The target is an EfeO-type cupredoxin-like domain-containing protein from Pseudomonadota: MKKILFTILLVSLGISSKALAQKNQENNLNNEFTIQIKDHKFIPDKIEAKANQPLKLVIENLDNTIEEFESDDLKKEKLIGSGKKIILNIQPLKAGEYKFYGDFHQKTAQGKIIIK

The starting binder is a nanobody: EVQLVESGGGLVKPGGSLRLSCAASGFDLDDYNMAWFRQAPGKEREFVSAILGYDDIEYADSVKGRFTISRDNAKNSLYLQMNSLRAEDTAVYYCAAEPMQDVDNFPPPTMVWGQGTLVTVSS

Predicted starting complex, target first:
């Protein structure tokens, strides 16, 4: 029972995480990435993107609670309704690390973008 | 200059109703996500309700079925109808606004806050 429940949860998360990772790898050429919010966490919580070209983030809130994507480093702040998605267009950035978080769940919803 | 001014707070008995208003000036409400937050004494500010975009209405679980958010574009105003009030609804209520669109980078969009209106629910 515990093994079956744990396997089901891992398979669900693994399938979703693998599908998201494959989508992000396919979109990396265009500097476009999808981030999901689930259980008050960003998935993935780390993205590697290209410097000196525009960056597009598609953020999907899969939770049943509102969240806010927030980043002082990216100078972005946007509410995302439960079950909704937004698209953030980010100006070309130079190489560096750019942190972001979910303002309503700061202890769990954290991530970063590595620009190189 | 962008401003949000809340009104309609007051003292009300448990089970009663209040209607809060938030008048916006310096911008068109239609272009902004609009929200209500509240802060009880000694607690962190918490989300109450929002209208995101044109028709995405969100409520905190604690207020669903009792509170109704609405807007009146002709009056450039946001409202919160609060019914079946409880002692735990006692707080300063804040109106907040942020642009709907992800604008170009300058200046970065920030959330605009009103000064708040006090709601006290007590016998």
């Amino acid at each position: 029972m515990k093994k079956i429940l744990f396997t089901i949860l891992l398979v669900s998360l693994g399938i979703s995480s693998k599908a998201l990772a494959q989508k992000n790898q396919e979109n990396n050429l265009n500097n476009e990435f999808t981030i999901q919010i689930k259980d008050h966490k960003f998935i993935p919580d780390k993205i590697e993107a290209k410097a000196n070209q525009p960056l597009k983030l598609v953020i999907e809130n899969l939770d049943n609670t509102i969240e806010e994507f927030e980043s002082d480093d990216l100078k972005k702040e946007k509410l995302i309704g439960s079950g909704k998605k937004i698209i953030l267009n980010i100006q070309p950035l130079k190489a560096g690390e750019y942190k972001f978080y979910g303002d309503f769940h700061q202890k769990t919803a954290q991530g970063k973008i590595i620009i190189k | 200059e962008v401003q949000l001014v809340e009104s309609g707070g007051g003292l009300v008995k448990p089970g009663g109703s209040l209607r809060l208003s938030c008048a916006a000036s310096g911008f068109d409400l239609d272009d902004y996500n609009m929200a209500w937050f509240r802060q009880a004494p000694g607690k962190e500010r918490e989300f109450v309700s929002a209208i995101l975009g044109y028709d995405d209405i969100e409520y905190a679980d604690s207020v669903k079925g009792r509170f109704t958010i609405s807007r009146d574009n002709a009056k450039n105003s946001l409202y919160l109808q609060m019914n079946s009030l409880r002692a735990e609804d006692t707080a300063v209520y804040y109106c907040a606004a942020e642009p709907m669109q992800d604008v170009d980078n300058f200046p970065p969009p920030t959330m605009v806050w009103g000064q708040g209106t006090l709601v006290t629910v007590s016998s």

The site consists mostly of strands. Target residues Lys75 to Ile80 offer backbone hydrogen bonds, three lysines, the acidic Glu77 and the nonpolar Leu79, while target Ile87 to Pro92 run from a strand into a loop. Other target loops supply Ile66, Gly81, Ser82 and Phe104.

At the start, the binder's CDR3 lies along target Lys75 to Leu79, CDR2 covers the area around target Ile66 and Ser82, and framework Phe37 and Phe47 rest against target Phe104. Numbering is sequential along each chain and follows no antibody scheme.

All structures and changes in binding here are predictions, not measurements. Each mutant is compared with the parent sequence, meaning the best design so far, and every substitution is in the binder.

## Position 58

The mutant p.Glu58Asp is a far poorer predicted binder. In CDR2 of the parent sequence, Glu58 lies against target Ile66 and Gly81 and hydrogen-bonds to both the side chain and backbone of target Ser82. Aspartate keeps the charge but is one methylene shorter, so it may fall short of these partners. The mutant cannot be placed reliably on the target to check this.

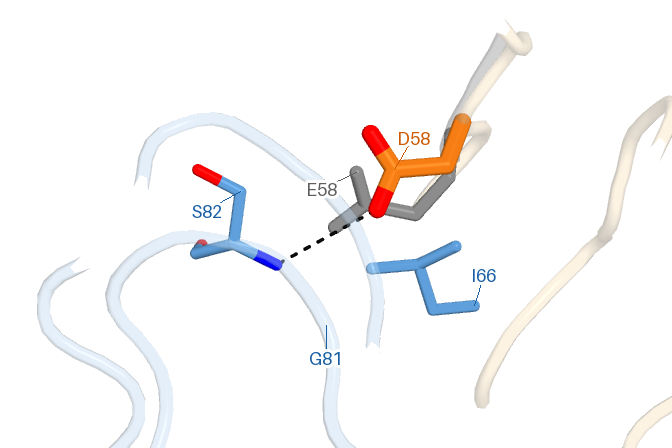
The site of p.Glu58Asp, with the old side chain in gray, the new one in orange, and target Ile66, Gly81 and Ser82 in blue. Dashes in these pictures mark polar contacts in a single prediction; the description keeps to bonds found in a majority of the models.

## Position 102

With p.Asp102Thr, predicted binding is essentially unchanged. This CDR3 residue gives up its salt bridge to target Lys76, and the binder shifts, pairing the backbone of Thr102 with that of target Ile87. Binder Asp104 now bridges to the lysine and Glu98 to target Lys78, which may offset the loss.

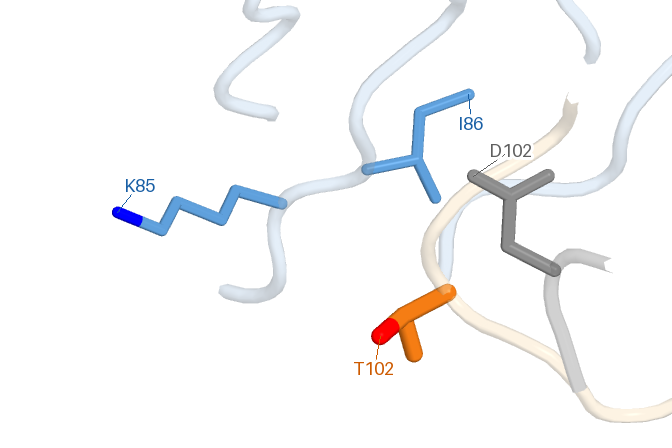
The old binder laid onto the new pose for p.Asp102Thr, with target Lys85 and Ile86.

## Positions 100 and 111

The pair p.Met100Leu + p.Met111Leu is expected to hurt binding. In the parent's CDR3, the Met100 backbone hydrogen-bonds to target Lys78, and Met111 leans on target Leu79. Branched leucine may fit less easily than flexible methionine, but there is no dependable model of this complex, and neither substitution can be singled out.

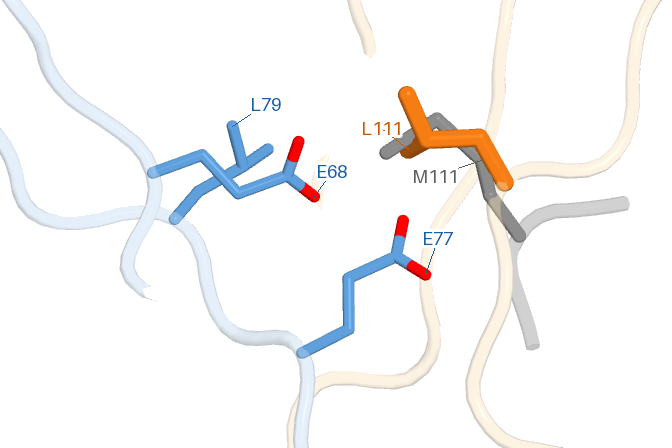
A view of p.Met111Leu with target Glu68, Glu77 and Leu79.

## Positions 101 and 105

Combining p.Gln101Leu + p.Asn105Pro leaves predicted binding about level. Binder residue 101 reaches target Lys78 through its backbone, which leucine does too. Residue 105 has no lasting contact before or after.

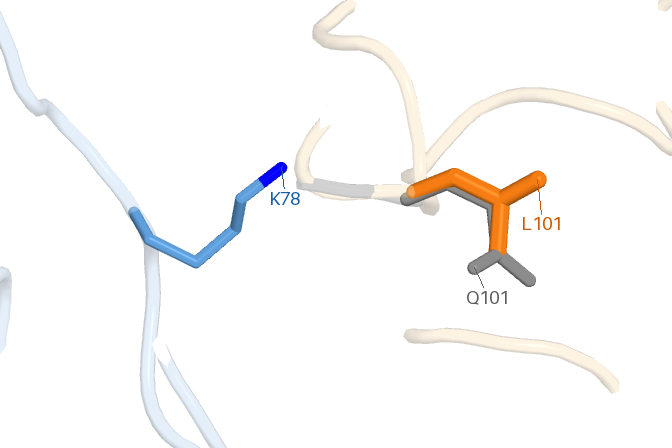
The substitution p.Gln101Leu beside target Lys78.

## Position 105

The mutant p.Asn105Asp is predicted to bind much like the parent sequence. An extra acid might seem to suit a lysine-rich site, but neither side chain finds a steady partner from this CDR3 position.

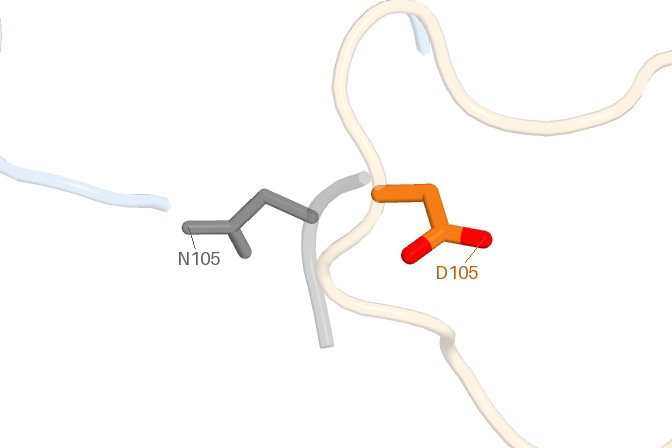
The old binder laid onto the new pose for p.Asn105Asp, with no target residue near enough to draw.

## Position 99

Introducing p.Pro99Ser is predicted to diminish binding. The backbone of binder Pro99 hydrogen-bonds to target Lys78, whereas the mutant's placement is uncertain. Serine has the same carbonyl to offer, so the cost may come from a looser CDR3.

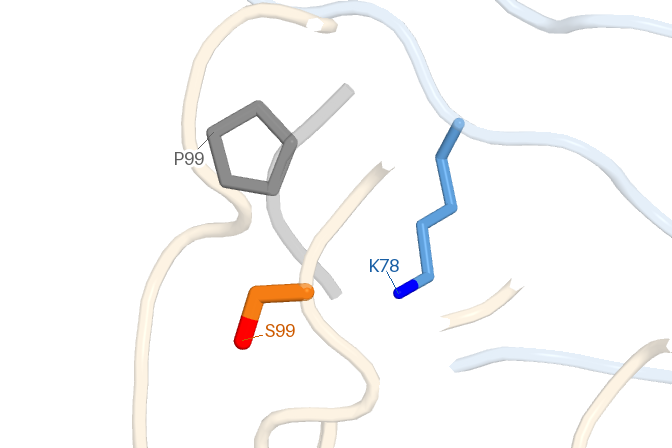
The substitution p.Pro99Ser beside target Lys78.

## Position 110

The substitution p.Thr110Val is expected neither to help nor to hurt. Binder Thr110 only grazes target Glu77, and valine makes no regular contact, suggesting that the hydroxyl contributes little. Binder Asp102 also loses its packing against target Lys76, at no evident cost.

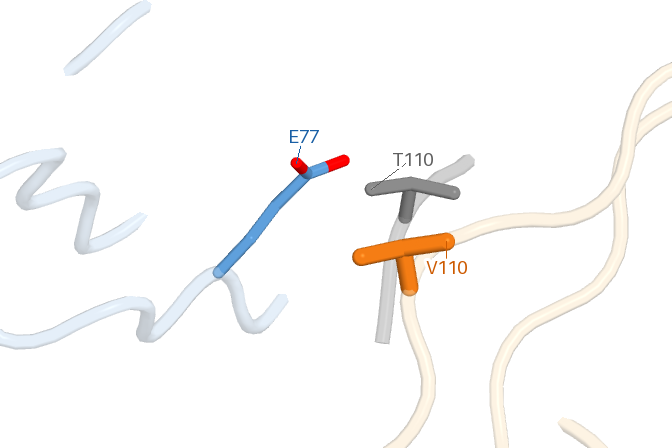
A view of p.Thr110Val with target Glu77.

## Positions 100 and 103

For p.Met100Glu + p.Val103Tyr, the prediction hardly moves. Binder Glu100 keeps the backbone hydrogen bond to target Lys78 without adding a salt bridge, and Tyr103 loses valine's faint contact with target Lys76. The backbone bond from binder Gln101 to target Lys78 disappears too, and seems dispensable.

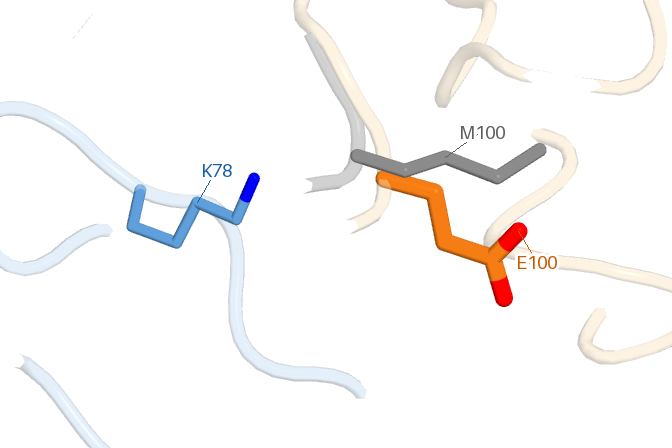
The substitution p.Met100Glu beside target Lys78.

## Glycine at position 109

The mutant p.Pro109Gly roughly matches the parent sequence in predicted binding. Binder Pro109 just brushes target Lys75 and Glu77, and glycine engages neither. Elsewhere CDR3 loses a little contact, but binder Glu98 also escapes the like charge of target Glu77, so the effects may cancel.

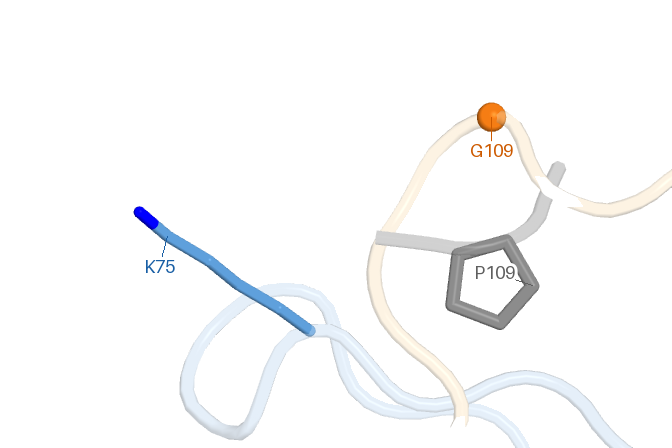
A view of p.Pro109Gly with target Lys75.

## Isoleucine at position 109

The mutant p.Pro109Ile is predicted to bind more tightly and becomes the parent sequence. Where proline made only glancing contact, Ile109 forms backbone-to-backbone hydrogen bonds with target Lys75 and Glu77 and lays its side chain against target Lys76.

Proline lacks the amide hydrogen needed for full pairing with a strand. Glycine has one yet brings no gain, so the side chain probably matters too: β-branched isoleucine favors an extended backbone and can cover the hydrocarbon stem of a lysine.

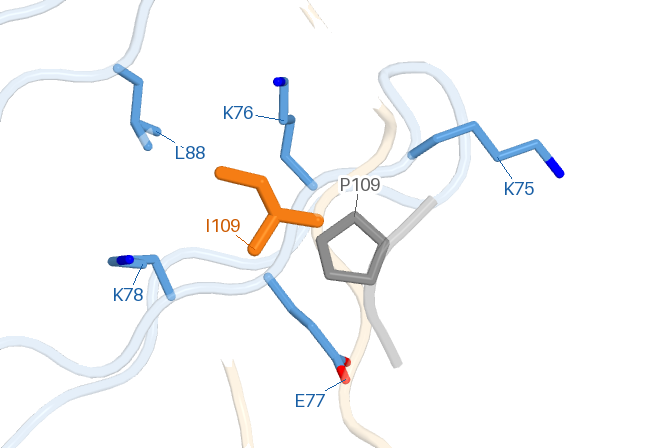
The substitution p.Pro109Ile among target Lys75, Lys76, Glu77, Lys78 and Leu88.

## Glycine at position 102

With p.Asp102Gly, the nanobody is predicted to bind more weakly. Its Asp102 now both forms a salt bridge with target Lys76 and hydrogen-bonds to the backbone of target Asn89. Glycine does neither and, unlike the earlier threonine, brings no compensating contacts.

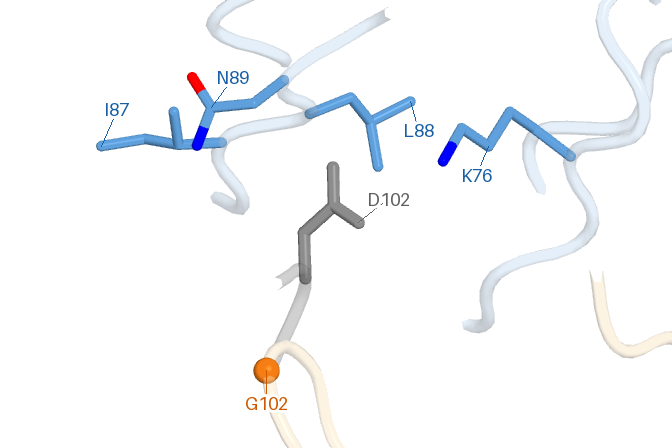
A view of p.Asp102Gly with target Lys76, Ile87, Leu88 and Asn89.

## Position 107

The substitution p.Pro107Ala is expected to help, and it is carried forward. The backbone hydrogen bond to target Lys76 persists, while neighboring binder Phe106 gains contact with target Pro92 and binder Asp102 loses its bond to target Asn89. Removing the proline ring may let this part of CDR3 settle more comfortably.

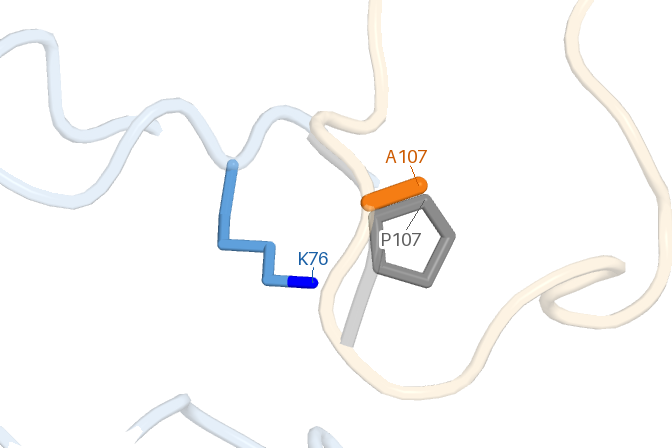
The substitution p.Pro107Ala beside target Lys76.

## Positions 98 and 99

Together, p.Glu98Asp + p.Pro99Ile give a poorer predicted binder. Binder Asp98 keeps glutamate's contacts with target Lys78 and Leu79, adds a salt bridge to that lysine and avoids target Glu68. Ile99 retains the backbone bond to target Lys78, although binder Met100 loses its own. These mostly favorable contacts do not explain the result.

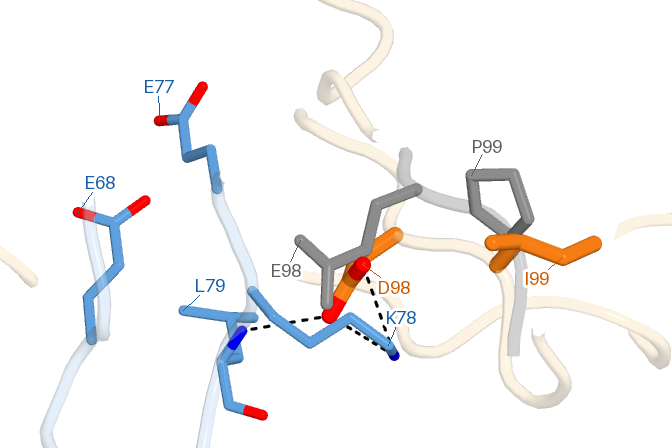
The pair p.Glu98Asp + p.Pro99Ile with target Glu68, Glu77, Lys78 and Leu79.

## Position 35

The substitution p.Ala35Trp is predicted to diminish binding sharply. Ala35 of CDR1 sits just within reach of target Leu79, and with tryptophan no convincing arrangement of the complex emerges. There is probably too little room for an indole ring.

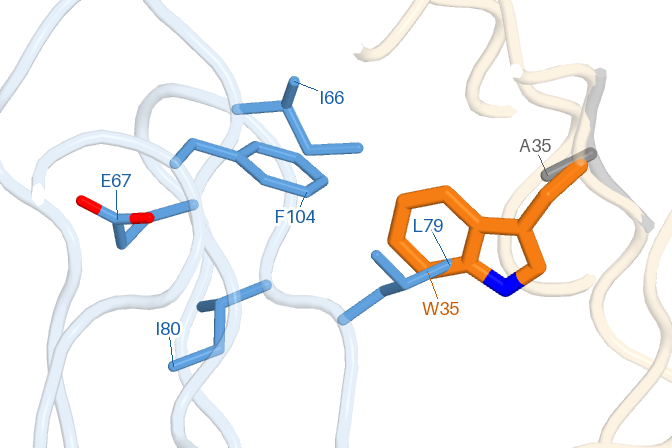
The p.Ala35Trp mutant laid onto the parent's pose, with target Ile66, Glu67, Leu79, Ile80 and Phe104.

## Positions 33 and 106

The mutant p.Asn33Asp + p.Phe106Tyr is a better predicted binder and takes over as the parent sequence. In CDR1, Asp33 turns a marginal contact with target Lys78 into a salt bridge, and binder Glu98 also bridges to that lysine. In CDR3, Tyr106 keeps phenylalanine's contacts with target Asn89, Ile90 and Gln91 but leaves target Pro54 and Pro92. Charge pairing is a plausible source of the gain, though neither substitution is tested alone.

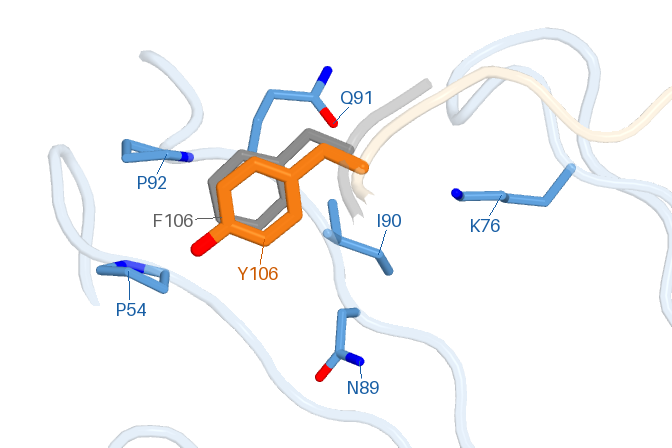
A view of p.Phe106Tyr with target Pro54, Lys76 and Asn89 to Pro92.

## Positions 28, 58 and 99

Predicted binding stays about the same with p.Asp28Thr + p.Glu58Tyr + p.Pro99Val, so the parent sequence stands. Binder residue 28 has no steady contact either way, and residue 99 remains at the fringe of target Lys78. Tyr58 loses the hydrogen bond to the side chain of target Ser82, but keeps the one to its backbone and covers target Ile66, Gly81 and Ser82. Set beside the aspartate result, this suggests that reach matters more than charge at position 58.

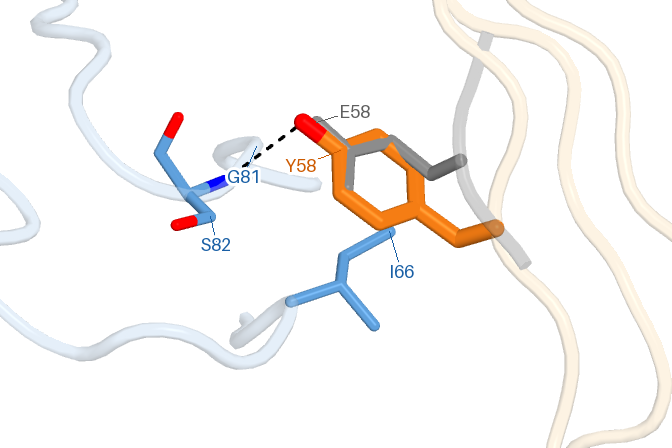
The substitution p.Glu58Tyr with target Ile66, Gly81 and Ser82.

## Positions 58, 105 and 110

The combination p.Glu58Tyr + p.Asn105Pro + p.Thr110Ile is predicted to boost binding, and all three enter the parent sequence. Tyr58 behaves as before, and Ile110, like threonine, only skims the target. Binder Pro105 replaces asparagine's light contacts by nestling against target Asn89, Ile90 and Gln91 and pairing with the Gln91 backbone. Binder Tyr106 gives up part of that surface, while Asp102 gains packing against target Lys76 and Leu88.

Pro105 makes no steady contact in the earlier mutant that carries it, so its role probably depends on the surrounding loop. Still, no single substitution can be credited here.

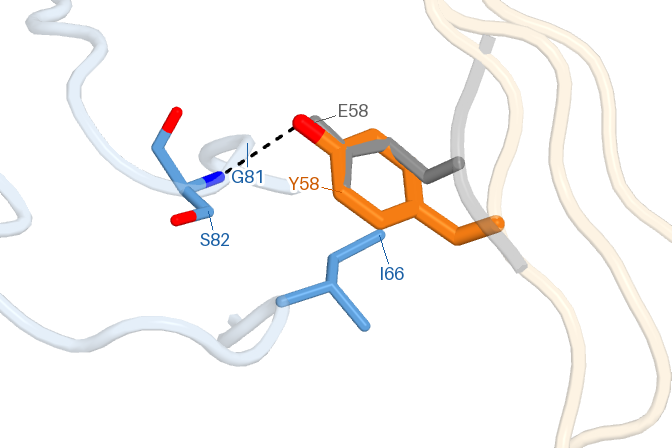
A view of p.Glu58Tyr in this combination, with target Ile66, Gly81 and Ser82.

## Positions 50 and 107

The pair p.Ala50Val + p.Ala107Phe is expected to hurt. In CDR2, Val50 adds a faint contact with target Leu79 to alanine's equally faint one with target Ile66. Binder Phe107 keeps the backbone bond to target Lys76, but its ring finds no partner. The contacts give no clear reason for the decline.

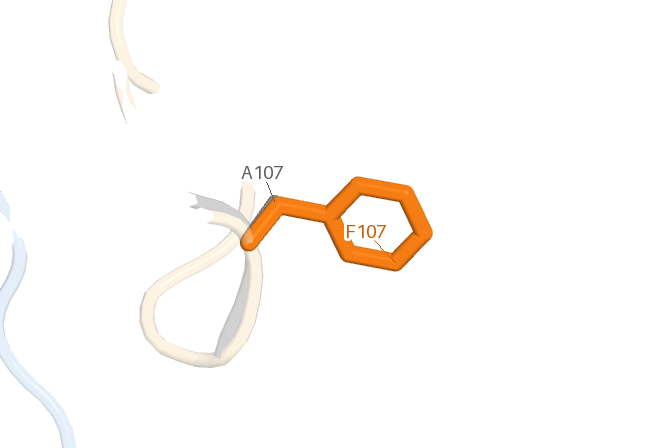
The substitution p.Ala107Phe, with no target residue near enough to draw.

## Positions 52, 100 and 102

With p.Leu52Tyr + p.Met100Glu + p.Asp102Gln, the nanobody is predicted to bind far more weakly. In CDR2, Tyr52 extends leucine's footprint on target Ile66 and Leu79 to Ile80 and Gly81, while binder residue 100 stays peripheral. Gln102 loses everything aspartate had: the salt bridge to target Lys76, packing there and against target Leu88, and hydrogen bonds with target Asn89. Binder Pro105 also loses its backbone pairing with target Gln91. The loss of the aspartate is a likely contributor, although crowding by Tyr52 cannot be excluded.

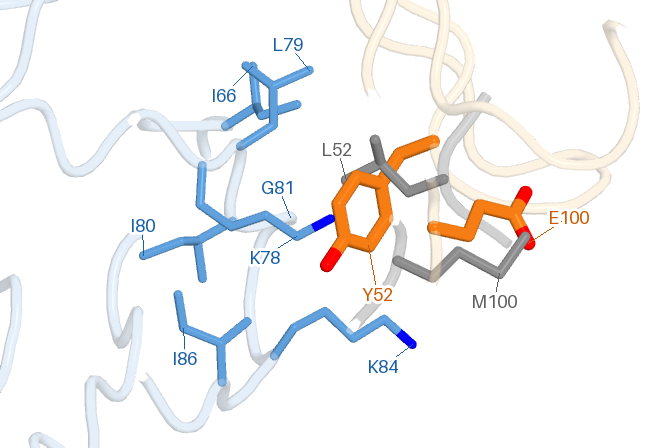
The substitutions p.Leu52Tyr + p.Met100Glu with target Ile66, Lys78 to Gly81, Lys84 and Ile86.

## What this target wants from a binder

The best design overall is: EVQLVESGGGLVKPGGSLRLSCAASGFDLDDYDMAWFRQAPGKEREFVSAILGYDDIYYADSVKGRFTISRDNAKNSLYLQMNSLRAEDTAVYYCAAEPMQDVDPYAPIIMVWGQGTLVTVSS

It carries p.Asn33Asp + p.Glu58Tyr + p.Asn105Pro + p.Phe106Tyr + p.Pro107Ala + p.Pro109Ile + p.Thr110Ile. It is a far better predicted binder than the starting nanobody, and its interface is modelled with confidence.

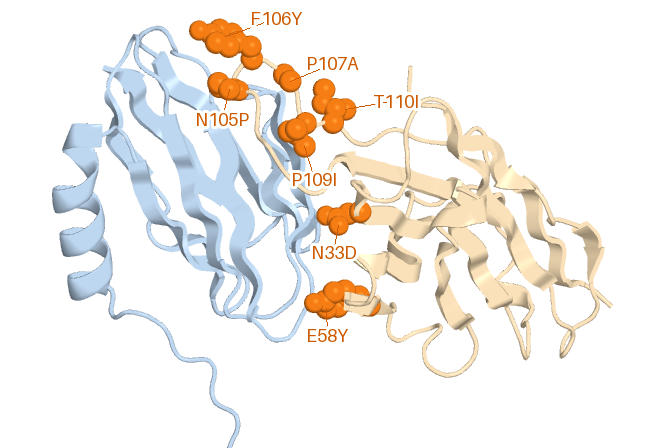
The whole final complex, with the target in pale blue, the binder in pale orange, and side chains that differ from the start as orange spheres.

The predictions favor a CDR3 that pairs its backbone with the target strand at Lys75 and Glu77, with isoleucine at binder position 109 and a small alanine at 107. They also favor acids placed where they meet lysines: binder Asp33 and Glu98 at target Lys78, and binder Asp102 at target Lys76. Acids at binder positions 100 and 105 form no salt bridge and show no benefit.

Around these polar contacts, the favored design uses aromatic and nonpolar side chains. Binder Phe37, Phe47, Leu52 and Met111 cover target Ile66, Leu79 and Phe104, while binder Pro105 and Tyr106 cover target Asn89 to Pro92. Binder position 58 appears to need a side chain long enough to hydrogen-bond with target Ser82, as glutamate and tyrosine both do.

In the binder, the predictions argue against great bulk at position 35, a shortened acid at 58, serine at 99, and removing Asp102 when nothing replaces its contacts.